The target was large ribosomal subunit protein uL29 from Chloroflexota: MDISEIRGLSDADLEAQLLDAKQELWKIRFDLATRQEKNYSRLPATRKRIARILTVMTERQHAAADAGSDDAAQPAPAEPQKAAS

The starting binder was an antibody Fv: VH: QVQLQQWGAGLLKPSETLSLTCAVYGGSLSGYFWSWIRQPPGKGLEWIGEIAAGGLTNYNPSLKSRVTMSVDTSKNQFSLKVSSVTAADTAVYFCARMIPPILEDDVWGKGTTVTVSS VL: QSVLTQPPSASGTPGQRVSISCSGSSSYIRYSDVWWYQQLPGTAPKLLIFGYSKRPSGVPDRFSGSKSGTSASLAISGLRSEDEADYYCAAFALVKERYVFGTGTKVTVL

The site was mostly helical. Target Trp26 and Ala33 met the heavy chain, a hydrophobic stretch including Ile50, Ala51 and Leu54 met the light chain, and Arg29 and Arg47 paired with acidic binder residues. Numbering is sequential along each chain, with binder residues marked heavy or light. Nothing was tested at the bench, so all structures and outcomes are computed predictions.

## Round 1: CDR-H1

Heavy p.Phe33Tyr was about level with the start by the score. Both rings lay against target Arg29 and Ala33, and the tyrosine added a hydrogen bond to the Arg29 backbone. That bond brought no evident benefit, and the start remained the incumbent.

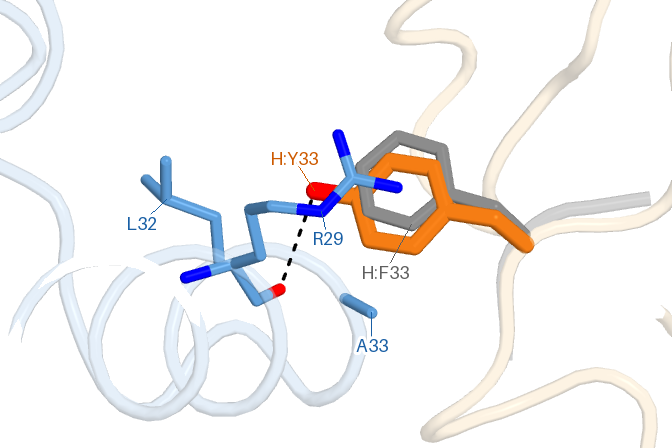
Heavy p.Phe33Tyr is shown with the old side chain gray, the new one orange, and target Arg29, Leu32 and Ala33 blue. In every panel, a dashed line is a polar contact in that particular model; the discussion ignores those that don't recur across predictions.

## Round 2: CDR-H2

The calculation favored heavy p.Ala53Leu, which became the incumbent. Alanine had only grazed target Ala33, whereas leucine reached Arg35, plausibly covering the nonpolar part of its side chain. Light Val95 also gained a backbone hydrogen bond to target Arg47.

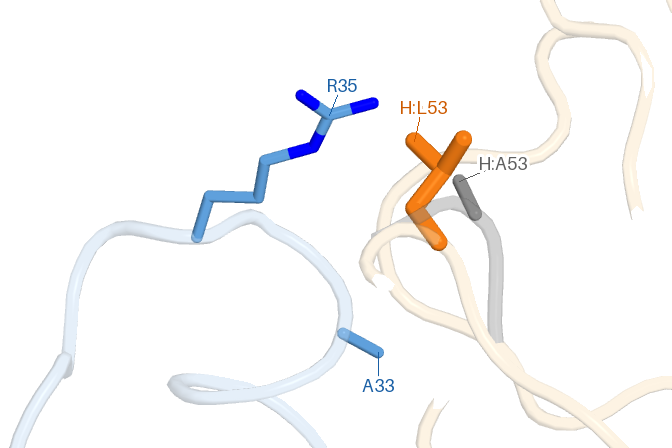
Heavy p.Ala53Leu appears with target Ala33 and Arg35.

## Round 3: CDR-H3 and CDR-L3

Heavy p.Pro101Tyr with light p.Val95Phe was inferior by the score. Tyrosine kept proline's contact with target Trp26, while phenylalanine traded target Ala51 and the Arg47 hydrogen bond for Leu54. The pose shifted, and light Asp33 lost a salt bridge to target Lys22. Either swap could have been responsible.

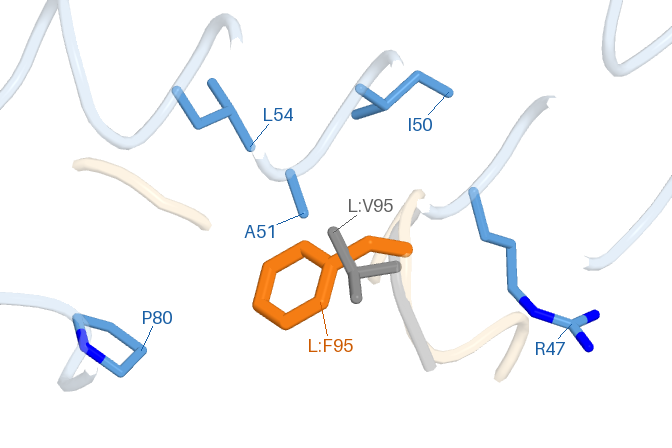
Light p.Val95Phe appears with target Arg47, Ala51 and Leu54.

## Round 4: CDR-H1 and CDR-L3

The calculation disfavored heavy p.Ser30Pro plus light p.Leu94Ile. Proline, like serine, only brushed target Ala33 and Thr34. Isoleucine kept target Lys22 and Ile50 and added Leu25, but the loss of light Asp33's salt bridge to Lys22 may have outweighed that.

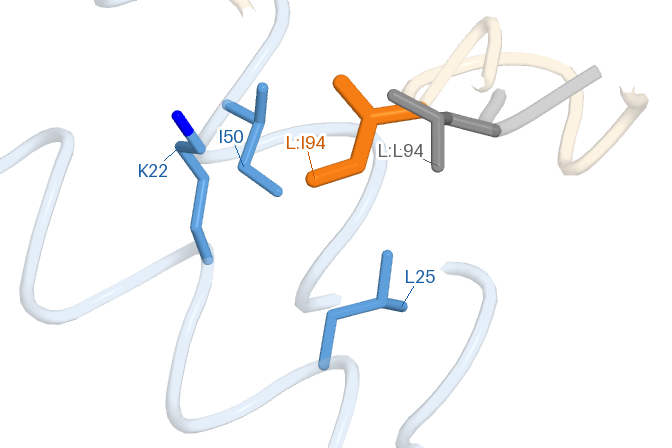
Light p.Leu94Ile appears with target Lys22, Leu25 and Ile50.

## Round 5: CDR-H1

Heavy p.Gly31Arg scored as inferior to the incumbent. The main-chain hydrogen bond with target Ala33 survived, and arginine added contact with target Phe30 and Thr34, so the contacts did not explain the result. Perhaps the loop needed glycine's backbone freedom.

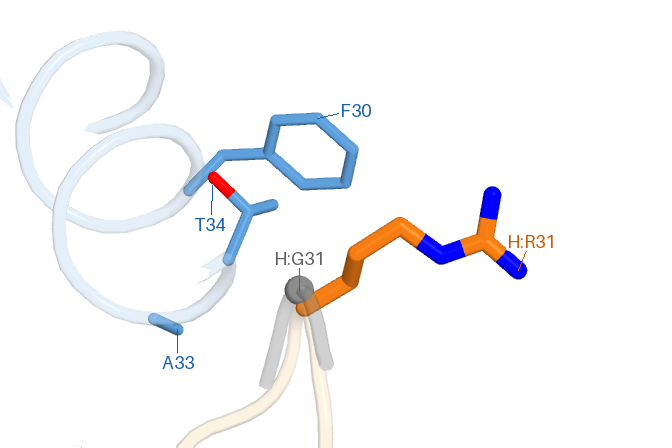
Heavy p.Gly31Arg appears with target Phe30, Ala33 and Thr34.

## Round 6: CDR-H2 and CDR-H3

Together, heavy p.Leu53Ala and heavy p.Glu104Ala were disfavored by the calculation. In a shifted pose, Ala53 met target Gln36 instead of Arg35, and heavy Ser30 hydrogen-bonded to the target Ala33 backbone. Heavy position 104 had no consistent partner either way, so losing the leucine was the likelier cause, though it was not isolated.

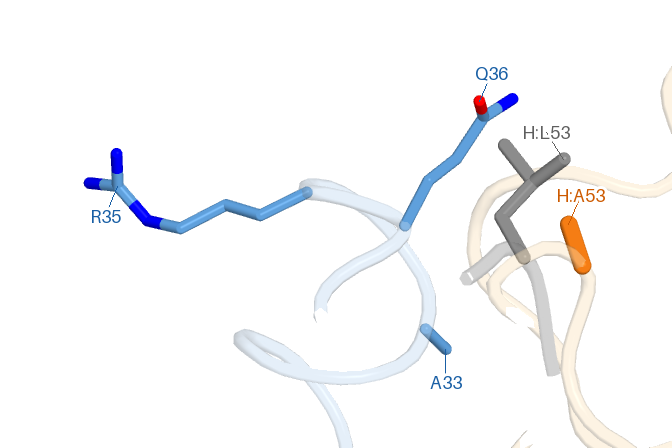
Heavy p.Leu53Ala appears with target Ala33, Arg35 and Gln36.

## Round 7: CDR-H3 and CDR-L3

Heavy p.Ile102Phe with light p.Val95Trp was superior by the score, and both swaps were carried forward. Phenylalanine reached target Trp26, where isoleucine had made no lasting contact. Tryptophan gave up valine's hydrogen bond to target Arg47 but spread from Ala51 onto Leu54 and Glu79. The pose moved, and light Tyr31 lost its backbone hydrogen bond to target Lys22. Burying more nonpolar surface probably paid for these losses, though neither ring could be credited alone.

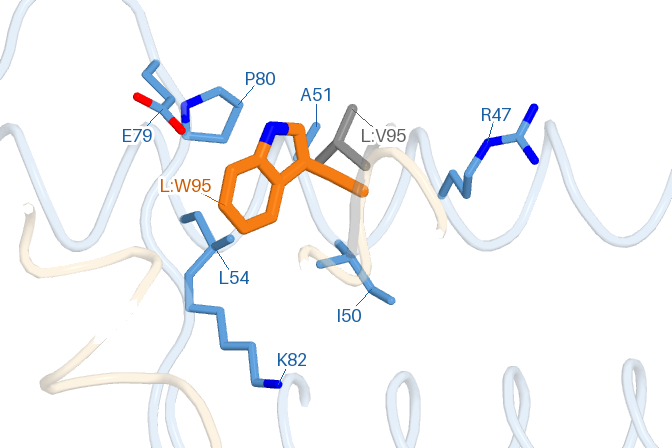
Light p.Val95Trp appears with target Arg47, Ala51, Leu54 and Glu79.

## Round 8: CDR-L1

Light p.Ser26Ala plus light p.Ser32Asp came out inferior by the score. Alanine lost serine's faint touch on target Gln61, and light position 32 never engaged steadily. Light Arg30 gained contact with target Gln61 and light Tyr31 regained its hydrogen bond, while light Glu97 lost target Leu43. These mixed changes offered no clear explanation.

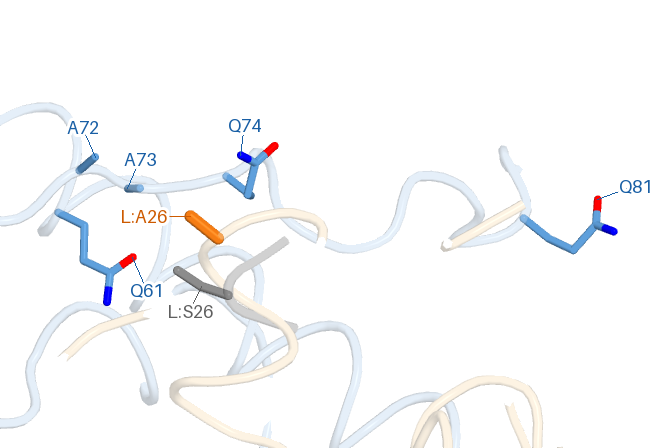
Light p.Ser26Ala appears with target Gln61, Ala73 and Gln74.

## Round 9: CDR-H2 and CDR-H3

The calculation strongly disfavored heavy p.Leu53Glu with heavy p.Pro101Arg. Despite its complementary charge, glutamate scarcely reached target Arg35, while the new arginine stayed against target Trp26. The binder shifted and gained some contacts, but light Asp33, Leu94 and Trp95 parted from target Lys22, Ile50 and Ala51, respectively. Heavy-chain swaps thus seemed able to unsettle the light chain's fit.

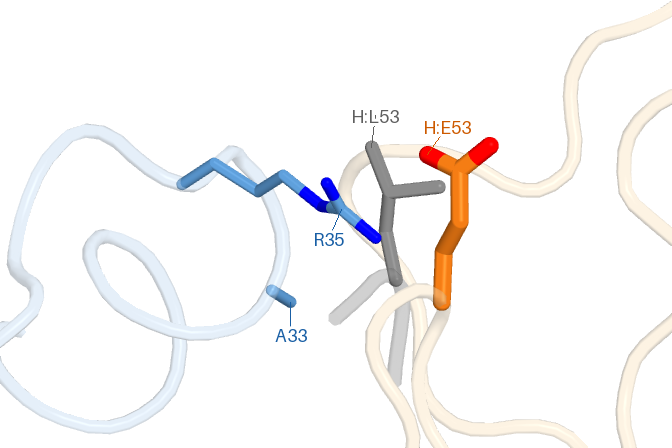
Heavy p.Leu53Glu appears with target Ala33 and Arg35.

## Round 10: CDR-H2 and CDR-L3

By the score, heavy p.Leu53Ala with light p.Glu97Phe was far inferior. The pose changed, and alanine replaced leucine's packing against target Arg35 with a backbone hydrogen bond. Phenylalanine sat among target Leu25, Arg29, Leu43 and Arg47 but could not form glutamate's salt bridges to the two arginines. The missing charge probably mattered most, although the swaps were not separated.

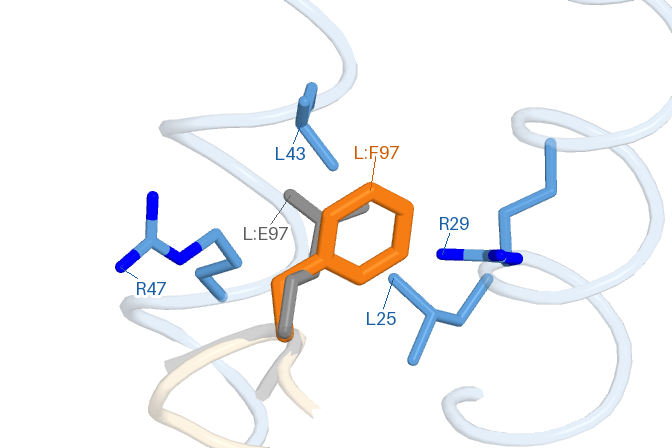
Light p.Glu97Phe appears with target Leu25, Arg29, Leu43 and Arg47.

## Round 11: CDR-H2 and CDR-L3

Heavy p.Leu56Asp plus light p.Trp95Phe was heavily disfavored by the calculation. Leucine had rested against target Leu32 and Tyr40, and tryptophan against target Ala51, Leu54 and Glu79. The variant could not be placed reliably, leaving its contacts unknown. Putting a charge on one hydrophobic patch while covering less of another was a possible cause.

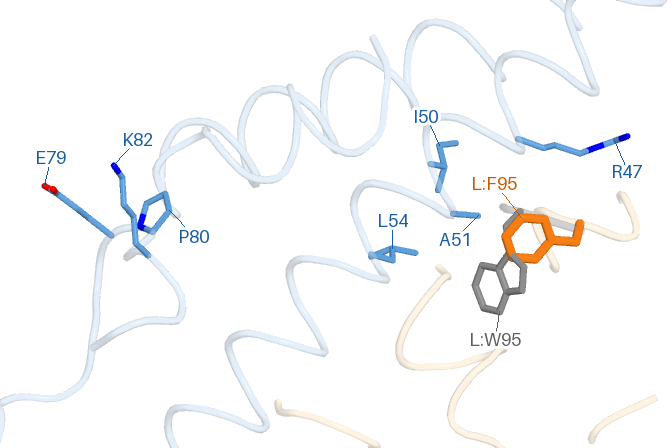
Light p.Trp95Phe appears with target Ala51, Leu54 and Glu79.

## Round 12: CDR-H3 and CDR-L3

The calculation favored heavy p.Pro100Thr with light p.Glu97Asp, and both joined the incumbent. Threonine kept proline's contact with target Trp26. The shorter aspartate let go of target Leu25 but retained Leu43 and the salt bridges to Arg29 and Arg47. As the pose adjusted, heavy Phe102 also reached target Phe30. The pair may have improved the seating while preserving the charge match.

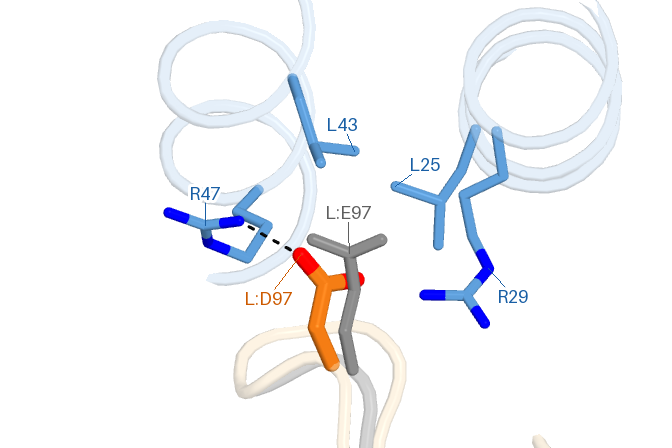
Light p.Glu97Asp appears with target Leu25, Arg29, Leu43 and Arg47.

## Round 13: CDR-L1 and CDR-L2

Light p.Ser26Trp with light p.Gly51Tyr left the score essentially unchanged, and neither was kept. Tryptophan exchanged a hydrogen bond to target Gln61 for contact with Met57 and Pro75, perhaps an even trade. Light position 51 found no regular partner before or after. The pose shifted, with heavy Leu56 picking up target Tyr40.

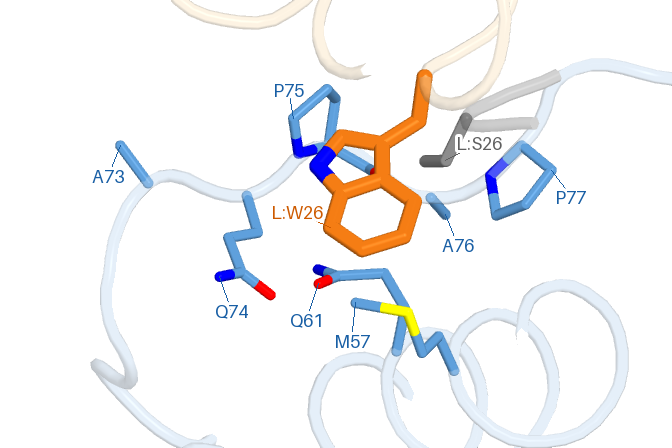
Light p.Ser26Trp appears with target Met57, Gln61 and Pro75.

## Round 14: CDR-H3

Heavy p.Thr100Phe plus heavy p.Pro101Ser proved far inferior by the score. Both positions still touched target Trp26, but heavy Phe102 lost target Phe30. Extra bulk, the loss of proline's rigidity, or both may have reshaped the loop.

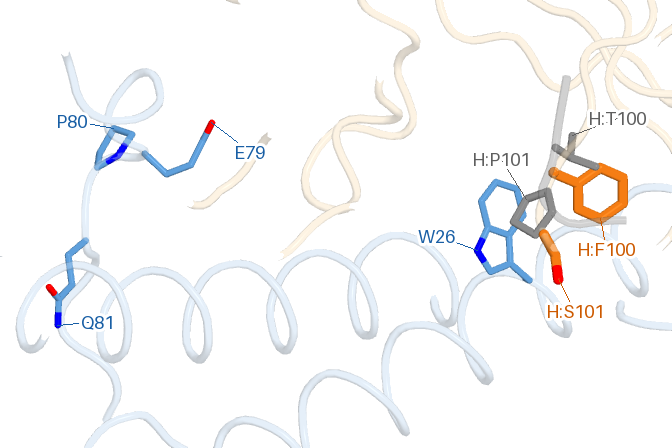
Heavy p.Thr100Phe and p.Pro101Ser appear with target Trp26, Glu79 and Pro80.

## Round 15: CDR-H1 and CDR-L3

Heavy p.Tyr32Glu with light p.Phe92Pro was disfavored by the calculation. Heavy position 32 only skimmed target Ala33 either way. Proline kept target Trp26 but lost the ring's contact with Arg29. Despite gains elsewhere, light Asp97 lost its bridge to that arginine, and light Leu94 left target Lys22 and Ile50, suggesting that proline had distorted CDR-L3.

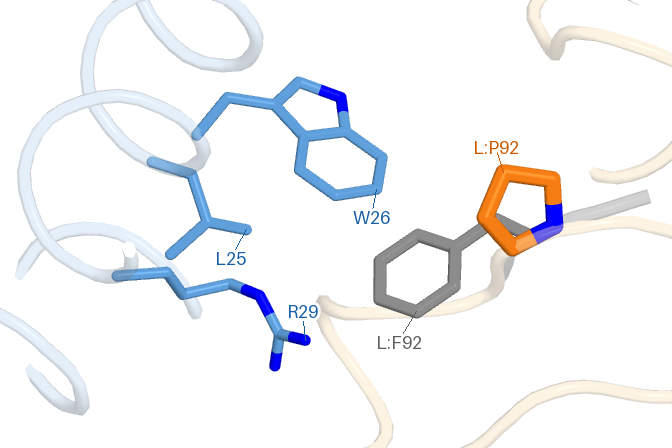
Light p.Phe92Pro appears with target Leu25, Trp26 and Arg29.

## What the predictions favored

The best design came from round 12 and carried heavy p.Ala53Leu, p.Pro100Thr and p.Ile102Phe with light p.Val95Trp and p.Glu97Asp. It was far superior to the start by the score, with a moderately confident predicted interface.

Its sequence was: VH: QVQLQQWGAGLLKPSETLSLTCAVYGGSLSGYFWSWIRQPPGKGLEWIGEIALGGLTNYNPSLKSRVTMSVDTSKNQFSLKVSSVTAADTAVYFCARMITPFLEDDVWGKGTTVTVSS VL: QSVLTQPPSASGTPGQRVSISCSGSSSYIRYSDVWWYQQLPGTAPKLLIFGYSKRPSGVPDRFSGSKSGTSASLAISGLRSEDEADYYCAAFALWKDRYVFGTGTKVTVL

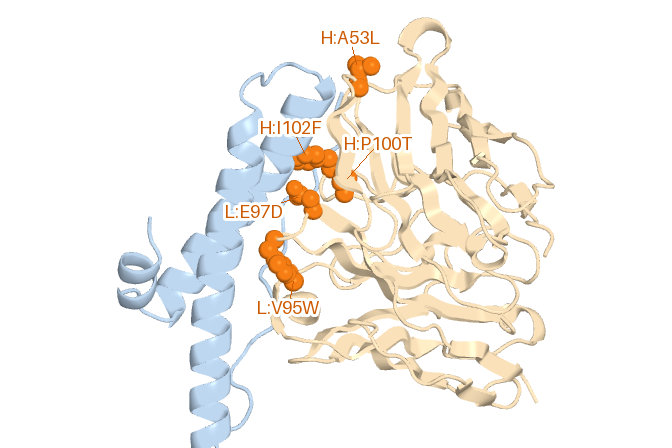
The final complex is shown with the target pale blue, the binder pale orange, and side chains differing from the start as orange spheres.

The predictions favored acids facing the target's arginines: light Asp97 at Arg29 and Arg47, and heavy Glu50 at Arg29. Around them, they preferred aromatic and hydrophobic side chains. Heavy Phe102 and light Phe92 met target Trp26, light Tyr31, Leu94 and Trp95 covered the patch around target Ile50 and Leu54, and heavy Leu53 and Leu56 lay against target Arg35 and Leu32.

Mostly on the evidence of paired swaps, they argued against removing the charge at light 97, putting acids in place of those heavy-chain leucines, introducing proline at light 92, or replacing heavy Gly31 or Pro101. Added contacts alone were often not enough, and the favored designs extended hydrophobic coverage while keeping the arginine salt bridges.